The target is a bacterial bAvd-like domain-containing protein: MSELPIIQRTHDLIKWYVPILNKLPRDHKFMLGDRIVSALYDLLEGLVRARYSRDKLDLLQSLNAQLSVLRHQTRLLLDFELISSKRFQFANQHLDAIGSELGGWIKRQQTFRPVEAA

The starting antibody Fv, with each chain numbered sequentially: VH: EVQLVESGGGLVQPGGSLRLSCAASGFTFDDYDMNWVRQAPGKGLEWVGQIDTESDSYTTHYAESVKGRFTISRDDSKNSLYLQMNSLKTEDTAVYYCARAVFQASDSFDYWGQGTTVTVSS VL: DIVMTQTPLSLSVTPGQPASISCKSSQSLLNWEGIDYLNWVLQKPGQSPQRLIYEADERSSGVPDRFSGSGSGTDFTLKISRVEAEDVGVYYCMQTRYGYTFGQGTKLEIK

Here is the predicted structure of the unmutated complex.
Amino acid sequence: MSELPIIQRTHDLIKWYVPILNKLPRDHKFMLGDRIVSALYDLLEGLVRARYSRDKLDLLQSLNAQLSVLRHQTRLLLDFELISSKRFQFANQHLDAIGSELGGWIKRQQTFRPVEAA
Amino acid sequence: EVQLVESGGGLVQPGGSLRLSCAASGFTFDDYDMNWVRQAPGKGLEWVGQIDTESDSYTTHYAESVKGRFTISRDDSKNSLYLQMNSLKTEDTAVYYCARAVFQASDSFDYWGQGTTVTVSS
Amino acid sequence: DIVMTQTPLSLSVTPGQPASISCKSSQSLLNWEGIDYLNWVLQKPGQSPQRLIYEADERSSGVPDRFSGSGSGTDFTLKISRVEAEDVGVYYCMQTRYGYTFGQGTKLEIK
């Protein structure tokens, strides 16, 4: 079974982030760094669980919120001068690609979700 | 304030040994790869070597011209970088600088010390 | 081994006039992220080297905006829009993608 593009993108993004986060100055590594690593792993795990869930809309929406958290945390890396503006642009491009695919997945689930009788 | 201060330079005969020190202050020394760069009289800058942080197992890297003769070490508890120079040659005559590499700025050297002079002469 | 070639090796400039220094790398310094691992370093007379530009075009803190870096891959340029007396010294390009290599240096003098 081939892997979903969104899961592969997330996996590749983690492989990019981890070396950068591991080299953060100590004052940030075990605070902001750990939060970003945790958020990245939670995103990957949630996307994998969503693939194998029947009613996944709520999970996908929570993953969309998680992506917004990652965008803010990545902006803090830039604001604290812990990554260059070019690395910030690289991260944002990949987060946006994941966000676009996640948004499409959410739309497909909304189209097929049964309307509840009041 | 970030400061890097080299010491230990002097006059030594060919084949001799000398140990340079670089004292760091104003930053968390443990977090940074540290480098030695030298400059022979009237010449350009030449990279000598780097020592990585503990997270990269203190791996050392050397220019080919000094491999086997020079050894870089660090003592994070003393905020100090060292260069042990053995089997010195006249072409090792230079001002030796320590420099801090910044991973977040593509391994550029954002701070340099004032340098210490090594003269290898009979 | 990577070779860094600077031109010119010496430059004499009237104050207020522009200056331009070229640096060529024998291999591309552009990585897969789109970042050029090219730096510019200035050594003023009697002083230690100081970083001017990193990632080809990013000015270090405190560097005046009359200094600009450009180029990508193998060809890079440092420009000074209006040279001042304090700009005298030797300018080095330095690559950081494949270990560390300095160019030969370009000596800037005032006429």
């Amino acid at each position: 079974m081939s892997e979903l593009p969104i899961i592969q993108r997330t996996h590749d993004l983690i492989k990019w982030y981890v070396p950068i986060l591991n080299k953060l100055p100590r004052d940030h590594k075990f605070m902001l760094g750990d939060r970003i690593v945790s958020a990245l792993y939670d995103l990957l795990e949630g996307l994998v669980r969503a693939r194998y869930s029947r009613d996944k809309l709520d999970l996908l929406q929570s993953l969309n919120a998680q992506l917004s958290v990652l965008r803010h945390q990545t902006r803090l890396l830039l604001d604290f001068e812990l990554i260059s503006s070019k690395r910030f642009q690289f991260a944002n491009q990949h987060l946006d690609a994941i966000g676009s695919e996640l948004g499409g997945w959410i739309k497909r689930q909304q189209t097929f979700r049964p309307v509840e009788a009041a | 304030e970030v400061q890097l201060v080299e010491s230990g330079g002097g006059l030594v005969q060919p084949g001799g040994s000398l140990r340079l020190s670089c004292a760091a202050s104003g930053f968390t020394f443990d977090d940074y790869d540290m480098n030695w760069v030298r400059q022979a009289p009237g010449k350009g800058l030449e990279w000598v070597g780097q020592i990585d942080t503990e997270s990269d197992s203190y791996t050392t890297h050397y220019a080919e011209s000094v491999k086997g003769r020079f050894t870089i070490s660090r003592d994070d508890s003393k905020n100090s970088l060292y260069l042990q120079m053995n089997s010195l040659k006249t072409e090792d005559t230079a001002v030796y600088y320590c420099a801090r590499a910044v991973f977040q700025a593509s391994d550029s050297f954002d701070y340099w010390g004032q340098g210490t002079t090594v003269t290898v002469s009979s | 081994d990577i070779v860094m070639t600077q031109t010119p090796l010496s430059l004499s400039v009237t104050p207020g006039q522009p200056a331009s220094i070229s640096c060529k790398s024998s291999q591309s310094l552009l990585n897969w992220e789109g970042i050029d691992y090219l730096n510019w370093v200035l050594q003023k007379p009697g002083q230690s080297p100081q970083r001017l530009i990193y990632e080809a075009d990013e000015r270090s803190s405190g560097v005046p905006d009359r200094f600009s870096g450009s180029g990508s891959g193998t060809d890079f340029t440092l420009k000074i829009s209006r040279v001042e007396a304090e700009d005298v010294g030797v300018y080095y390009c330095m690559q950081t993608r494949y270990g560390y290599t300095f160019g030969q240096g370009t000596k800037l003098e005032i006429k």

All structures and changes in binding described here are computed predictions, and none has been confirmed by measurement.

What does light-chain W32I+E33M do to the starting design? It is predicted to weaken binding sharply. In the parent, both residues rest against the target's W16 and F90, and light-chain E33 also hydrogen-bonds to W16 and forms a salt bridge with target R87. The mutant gives up an aromatic ring and a negative charge together. It has no reliably modelled complex, and either loss could be responsible, so the starting design remains the parent.

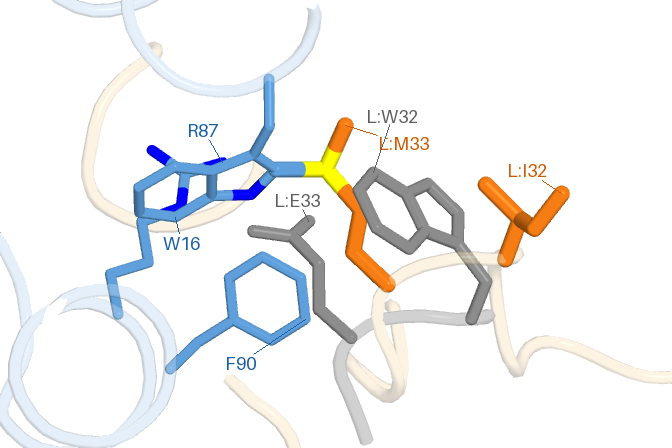
Light-chain W32I+E33M beside target W16, R87 and F90, with old side chains in gray, new ones in orange and target residues in blue. Here and below, any dashes link polar atoms that lie close in one sampled model; the text follows the consensus of the predictions, so the two can differ.

How does heavy-chain T53R fare? Predicted binding is improved, and this mutant becomes the parent. The threonine only grazes target K23, and the arginine puts a positive charge near that lysine, which hardly explains a gain. The benefit may be indirect: neighbouring heavy-chain E54 gains a salt bridge to target R26, although contacts with target P25 and R87 are lost elsewhere.

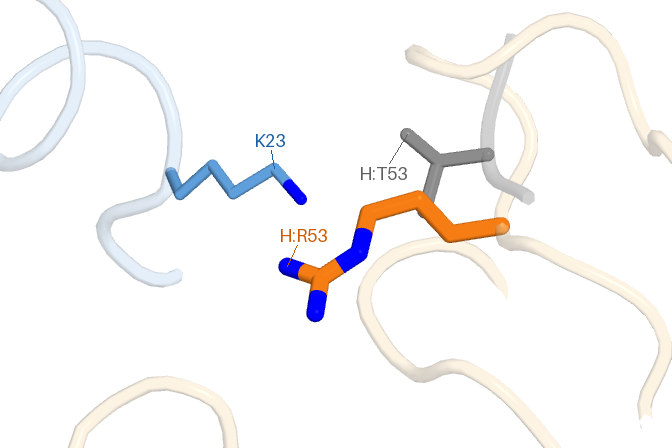
Heavy-chain T53R beside target K23.

What about heavy-chain D56Y + light-chain E33F? Computed binding goes down steeply, and the pair is dropped. Each mutation replaces an acid with an aromatic ring, removing the charges that pair with target K23 and R87, respectively. Lost charge pairing is a plausible cause, but the mutant cannot be placed on the target with confidence.

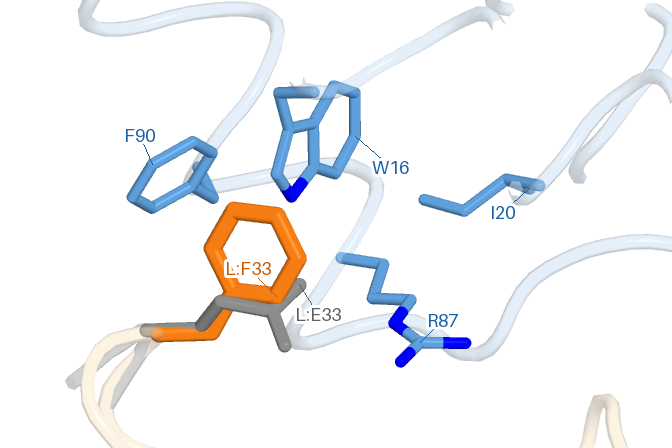
Light-chain E33F, overlaid on the parent's pose, with target W16, I20, R87 and F90.

What happens with heavy-chain R53T + light-chain W32I? Predicted binding is greatly reduced, so the parent stays. The tryptophan lies against target W16 and F90, whereas isoleucine only brushes F90. A small branched side chain probably covers this aromatic patch poorly, though the mutant also undoes the earlier arginine mutation and loses the bridge from heavy-chain E54 to target R26.

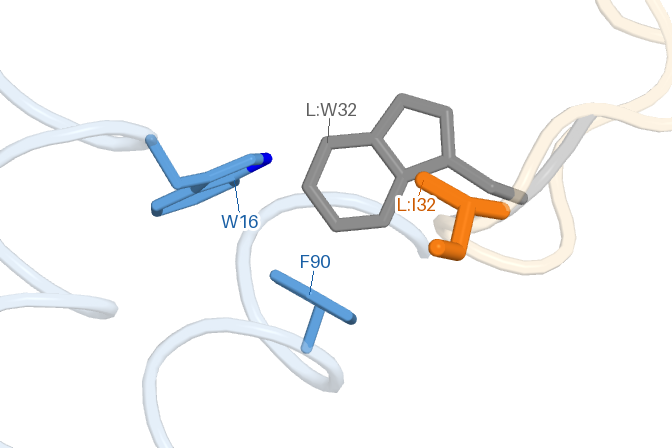
Light-chain W32I beside target W16 and F90.

Does heavy-chain D52K+V102N change anything? Predicted binding is essentially unchanged, and the pair is not carried forward. Neither position keeps a steady hold on the target before or after, which may be why even a charge reversal is tolerated. Elsewhere, new contacts with target P25 and the I20 backbone accompany the loss of heavy-chain E54's salt bridge.

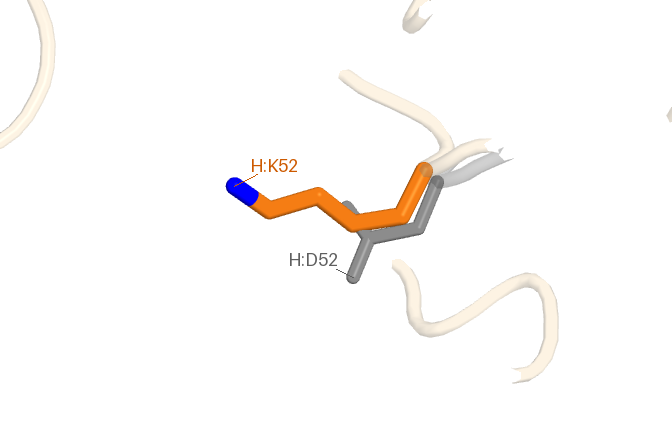
Heavy-chain D52K, with no target residue near enough to show.

What is the effect of heavy-chain Y32M? It is predicted to weaken binding substantially and is discarded. This CDR-H1 tyrosine makes only glancing contact with target P25, and methionine makes no lasting contact, so the interface does not account for so large a drop. The ring may help shape the loop that presents heavy-chain D30 and D31 to target R26.

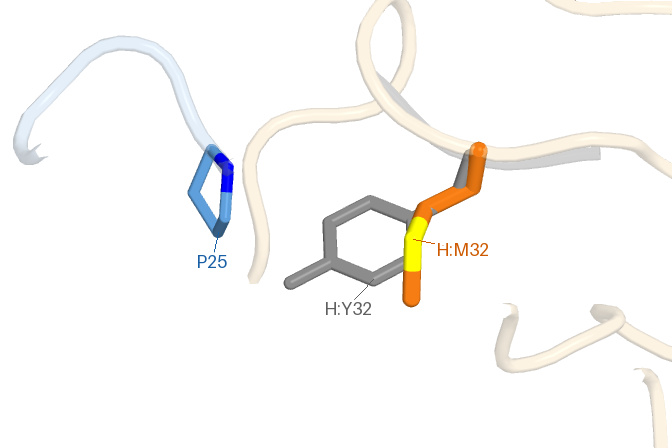
Heavy-chain Y32M near target P25.

Where does heavy-chain R53D + light-chain E55I lead? Computed binding goes far down, leaving the parent in place. Light-chain E55 hydrogen-bonds to target S84 and has a backbone hydrogen bond with K86, and isoleucine offers no polar side chain for this site. An aspartate near target K23 looks attractive on charge alone, but there is no dependable structure to show what either new residue does.

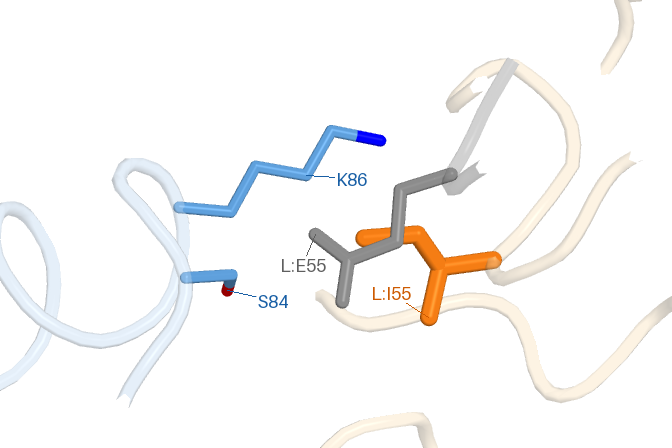
Light-chain E55I beside target S84 and K86.

How does the design respond to heavy-chain D31G+E54D? Predicted binding is much reduced, and neither mutation is kept. Both original acids form salt bridges with target R26, and heavy-chain D31 also presses against it and hydrogen-bonds to its backbone. Glycine removes one side chain and aspartate shortens the other, which probably loosens the grip on R26, although the mutant's placement is uncertain.

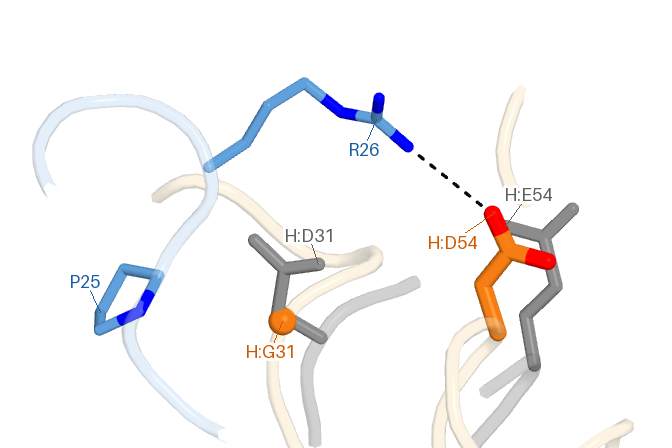
Heavy-chain D31G+E54D beside target P25 and R26.

What comes of heavy-chain D52K + light-chain W32Y? The pair is predicted to strengthen binding, and both mutations enter the parent. Tyrosine preserves the contact with target W16 and F90 that isoleucine largely lost. Next to it, light-chain E33 now nestles against target R87, while heavy-chain E54 loses its bridge to R26. Heavy-chain position 52 still has no steady target contact, so a better fit of the smaller ring is a reasonable guess, but neither mutation is tested alone.

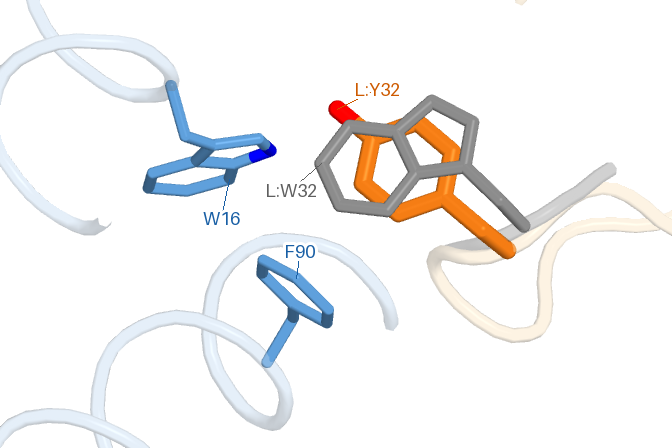
Light-chain W32Y beside target W16 and F90.

What about light-chain Y32P? Computed binding goes down sharply, so the tyrosine stays. Proline has no stable contact with target W16 or F90, and light-chain E33 loses its packing against target R87. This supports the idea that the position needs an aromatic face, though proline may also distort the CDR-L1 backbone.

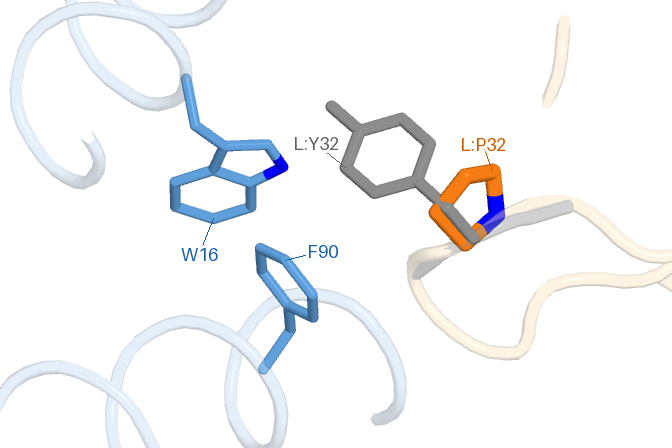
Light-chain Y32P with target W16 and F90.

How does heavy-chain R53T + light-chain T96N compare? Predicted binding is about the same, and the parent is retained. Threonine removes the positive charge near target K23, while light-chain position 96 has no steady contact in either form. Salt bridges appear from heavy-chain D33 to target K23 and from light-chain E55 to target K86. These may offset the loss of the arginine, whose advantage seems to depend on the surrounding sequence.

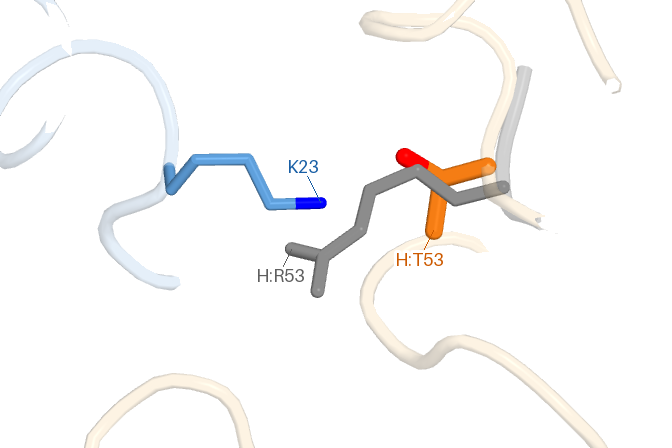
Heavy-chain R53T beside target K23.

What does light-chain I35Y do? It is predicted to weaken binding by a wide margin and is set aside. Like isoleucine, the tyrosine sits against target K86 and R87, and it even adds a hydrogen bond to W16. However, light-chain Y32 comes away from target W16 and F90, and light-chain E33 loses its own hydrogen bond to W16. The larger ring appears to crowd out its neighbours, a cost that new heavy-chain contacts do not repay.

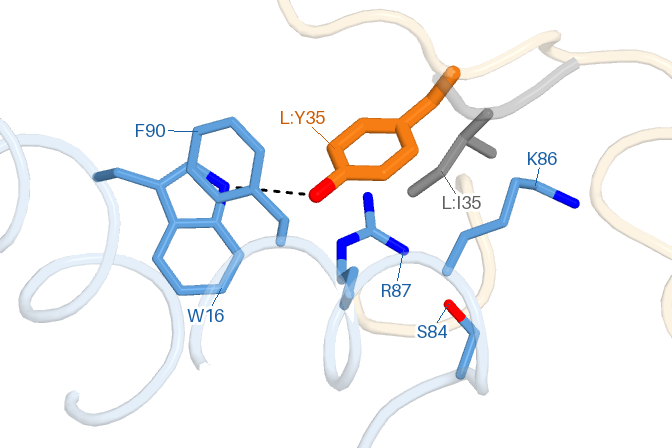
Light-chain I35Y among target W16, S84, K86, R87 and F90.

What happens with heavy-chain D31F + light-chain E33L? Predicted binding is severely reduced, so both acids stay. In the parent they form salt bridges with target R26 and R87, respectively, and hydrogen-bond to the R26 backbone and W16. Hydrophobic side chains can do neither job. No trustworthy complex emerges, but the result matches the other paired mutants that remove either acid.

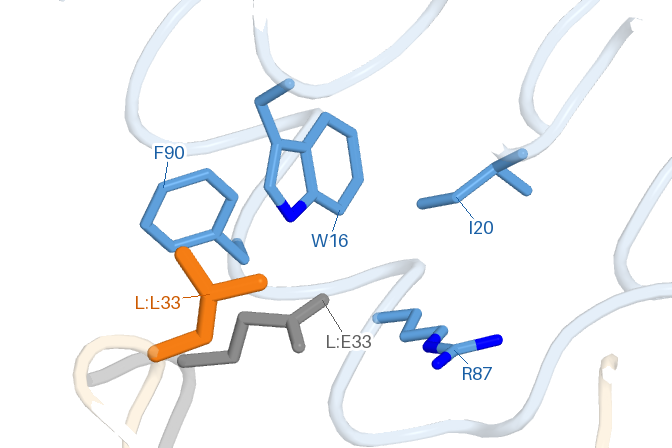
Light-chain E33L with target W16, I20, R87 and F90.

How does heavy-chain Q104M + light-chain T96N fare? Computed binding goes up, and both mutations are kept. The CDR-H3 glutamine touches target L82 and hydrogen-bonds to the K23 backbone. Methionine trades that bond for broader packing along target E81, L82 and I83, a largely nonpolar stretch that suits a flexible hydrophobic side chain. Heavy-chain R53 now bonds to the K23 backbone, and heavy-chain S106 and light-chain Y37 gain hydrogen bonds to target R87. Light-chain N96 makes no steady contact, so methionine is the likelier contributor, though no mutant isolates it.

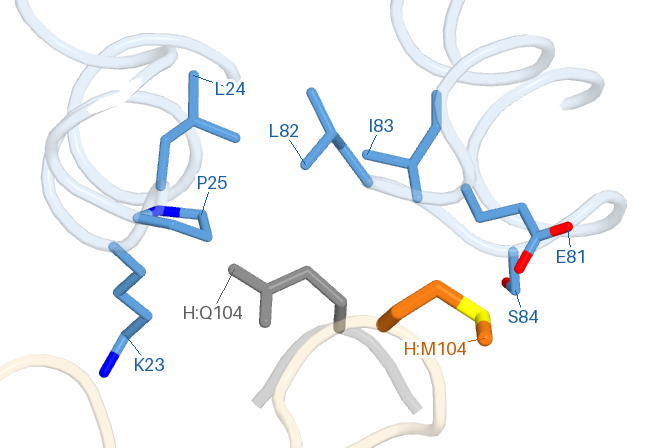
Heavy-chain Q104M with nearby target residues, including K23, E81, L82 and I83.

That mutant is the best design overall, combining heavy-chain D52K+T53R+Q104M with light-chain W32Y+T96N. Its predicted binding is greatly improved over the start, and its interface is modelled with confidence.

The final sequence: VH: EVQLVESGGGLVQPGGSLRLSCAASGFTFDDYDMNWVRQAPGKGLEWVGQIKRESDSYTTHYAESVKGRFTISRDDSKNSLYLQMNSLKTEDTAVYYCARAVFMASDSFDYWGQGTTVTVSS VL: DIVMTQTPLSLSVTPGQPASISCKSSQSLLNYEGIDYLNWVLQKPGQSPQRLIYEADERSSGVPDRFSGSGSGTDFTLKISRVEAEDVGVYYCMQNRYGYTFGQGTKLEIK

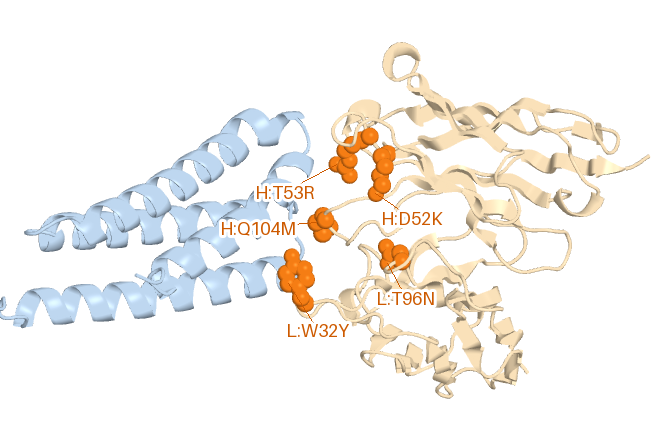
The whole final complex, with the target in pale blue, the binder in pale orange and side chains that differ from the start as orange spheres.

For this target, the predictions favor a binder that meets its basic residues with acids. Heavy-chain D30 and D31 pair with target R26, heavy-chain D56 with K23, light-chain E33 with R87, and light-chain D57 and E58 with K86. Light-chain E55 and E58 also supply hydrogen bonds to target S84 and S85.

Among these charges, the predictions favor well-fitted packing: an aromatic ring at light-chain 32 against target W16 and F90, a compact isoleucine at light-chain 35 against K86 and R87, heavy-chain F103 against I20, K23 and R87, and probably methionine at heavy-chain 104 along the E81 to I83 loop. Heavy-chain Y32 is worth keeping despite its slight contact.

The changes to avoid, by the same predictions, are stripping the interface acids of their charge, replacing either chain's aromatic ring at position 32 with a nonaromatic side chain, and adding a bulky ring at light-chain 35. The acids are only ever mutated alongside another change, so the case for them is stronger as a group than for any single one.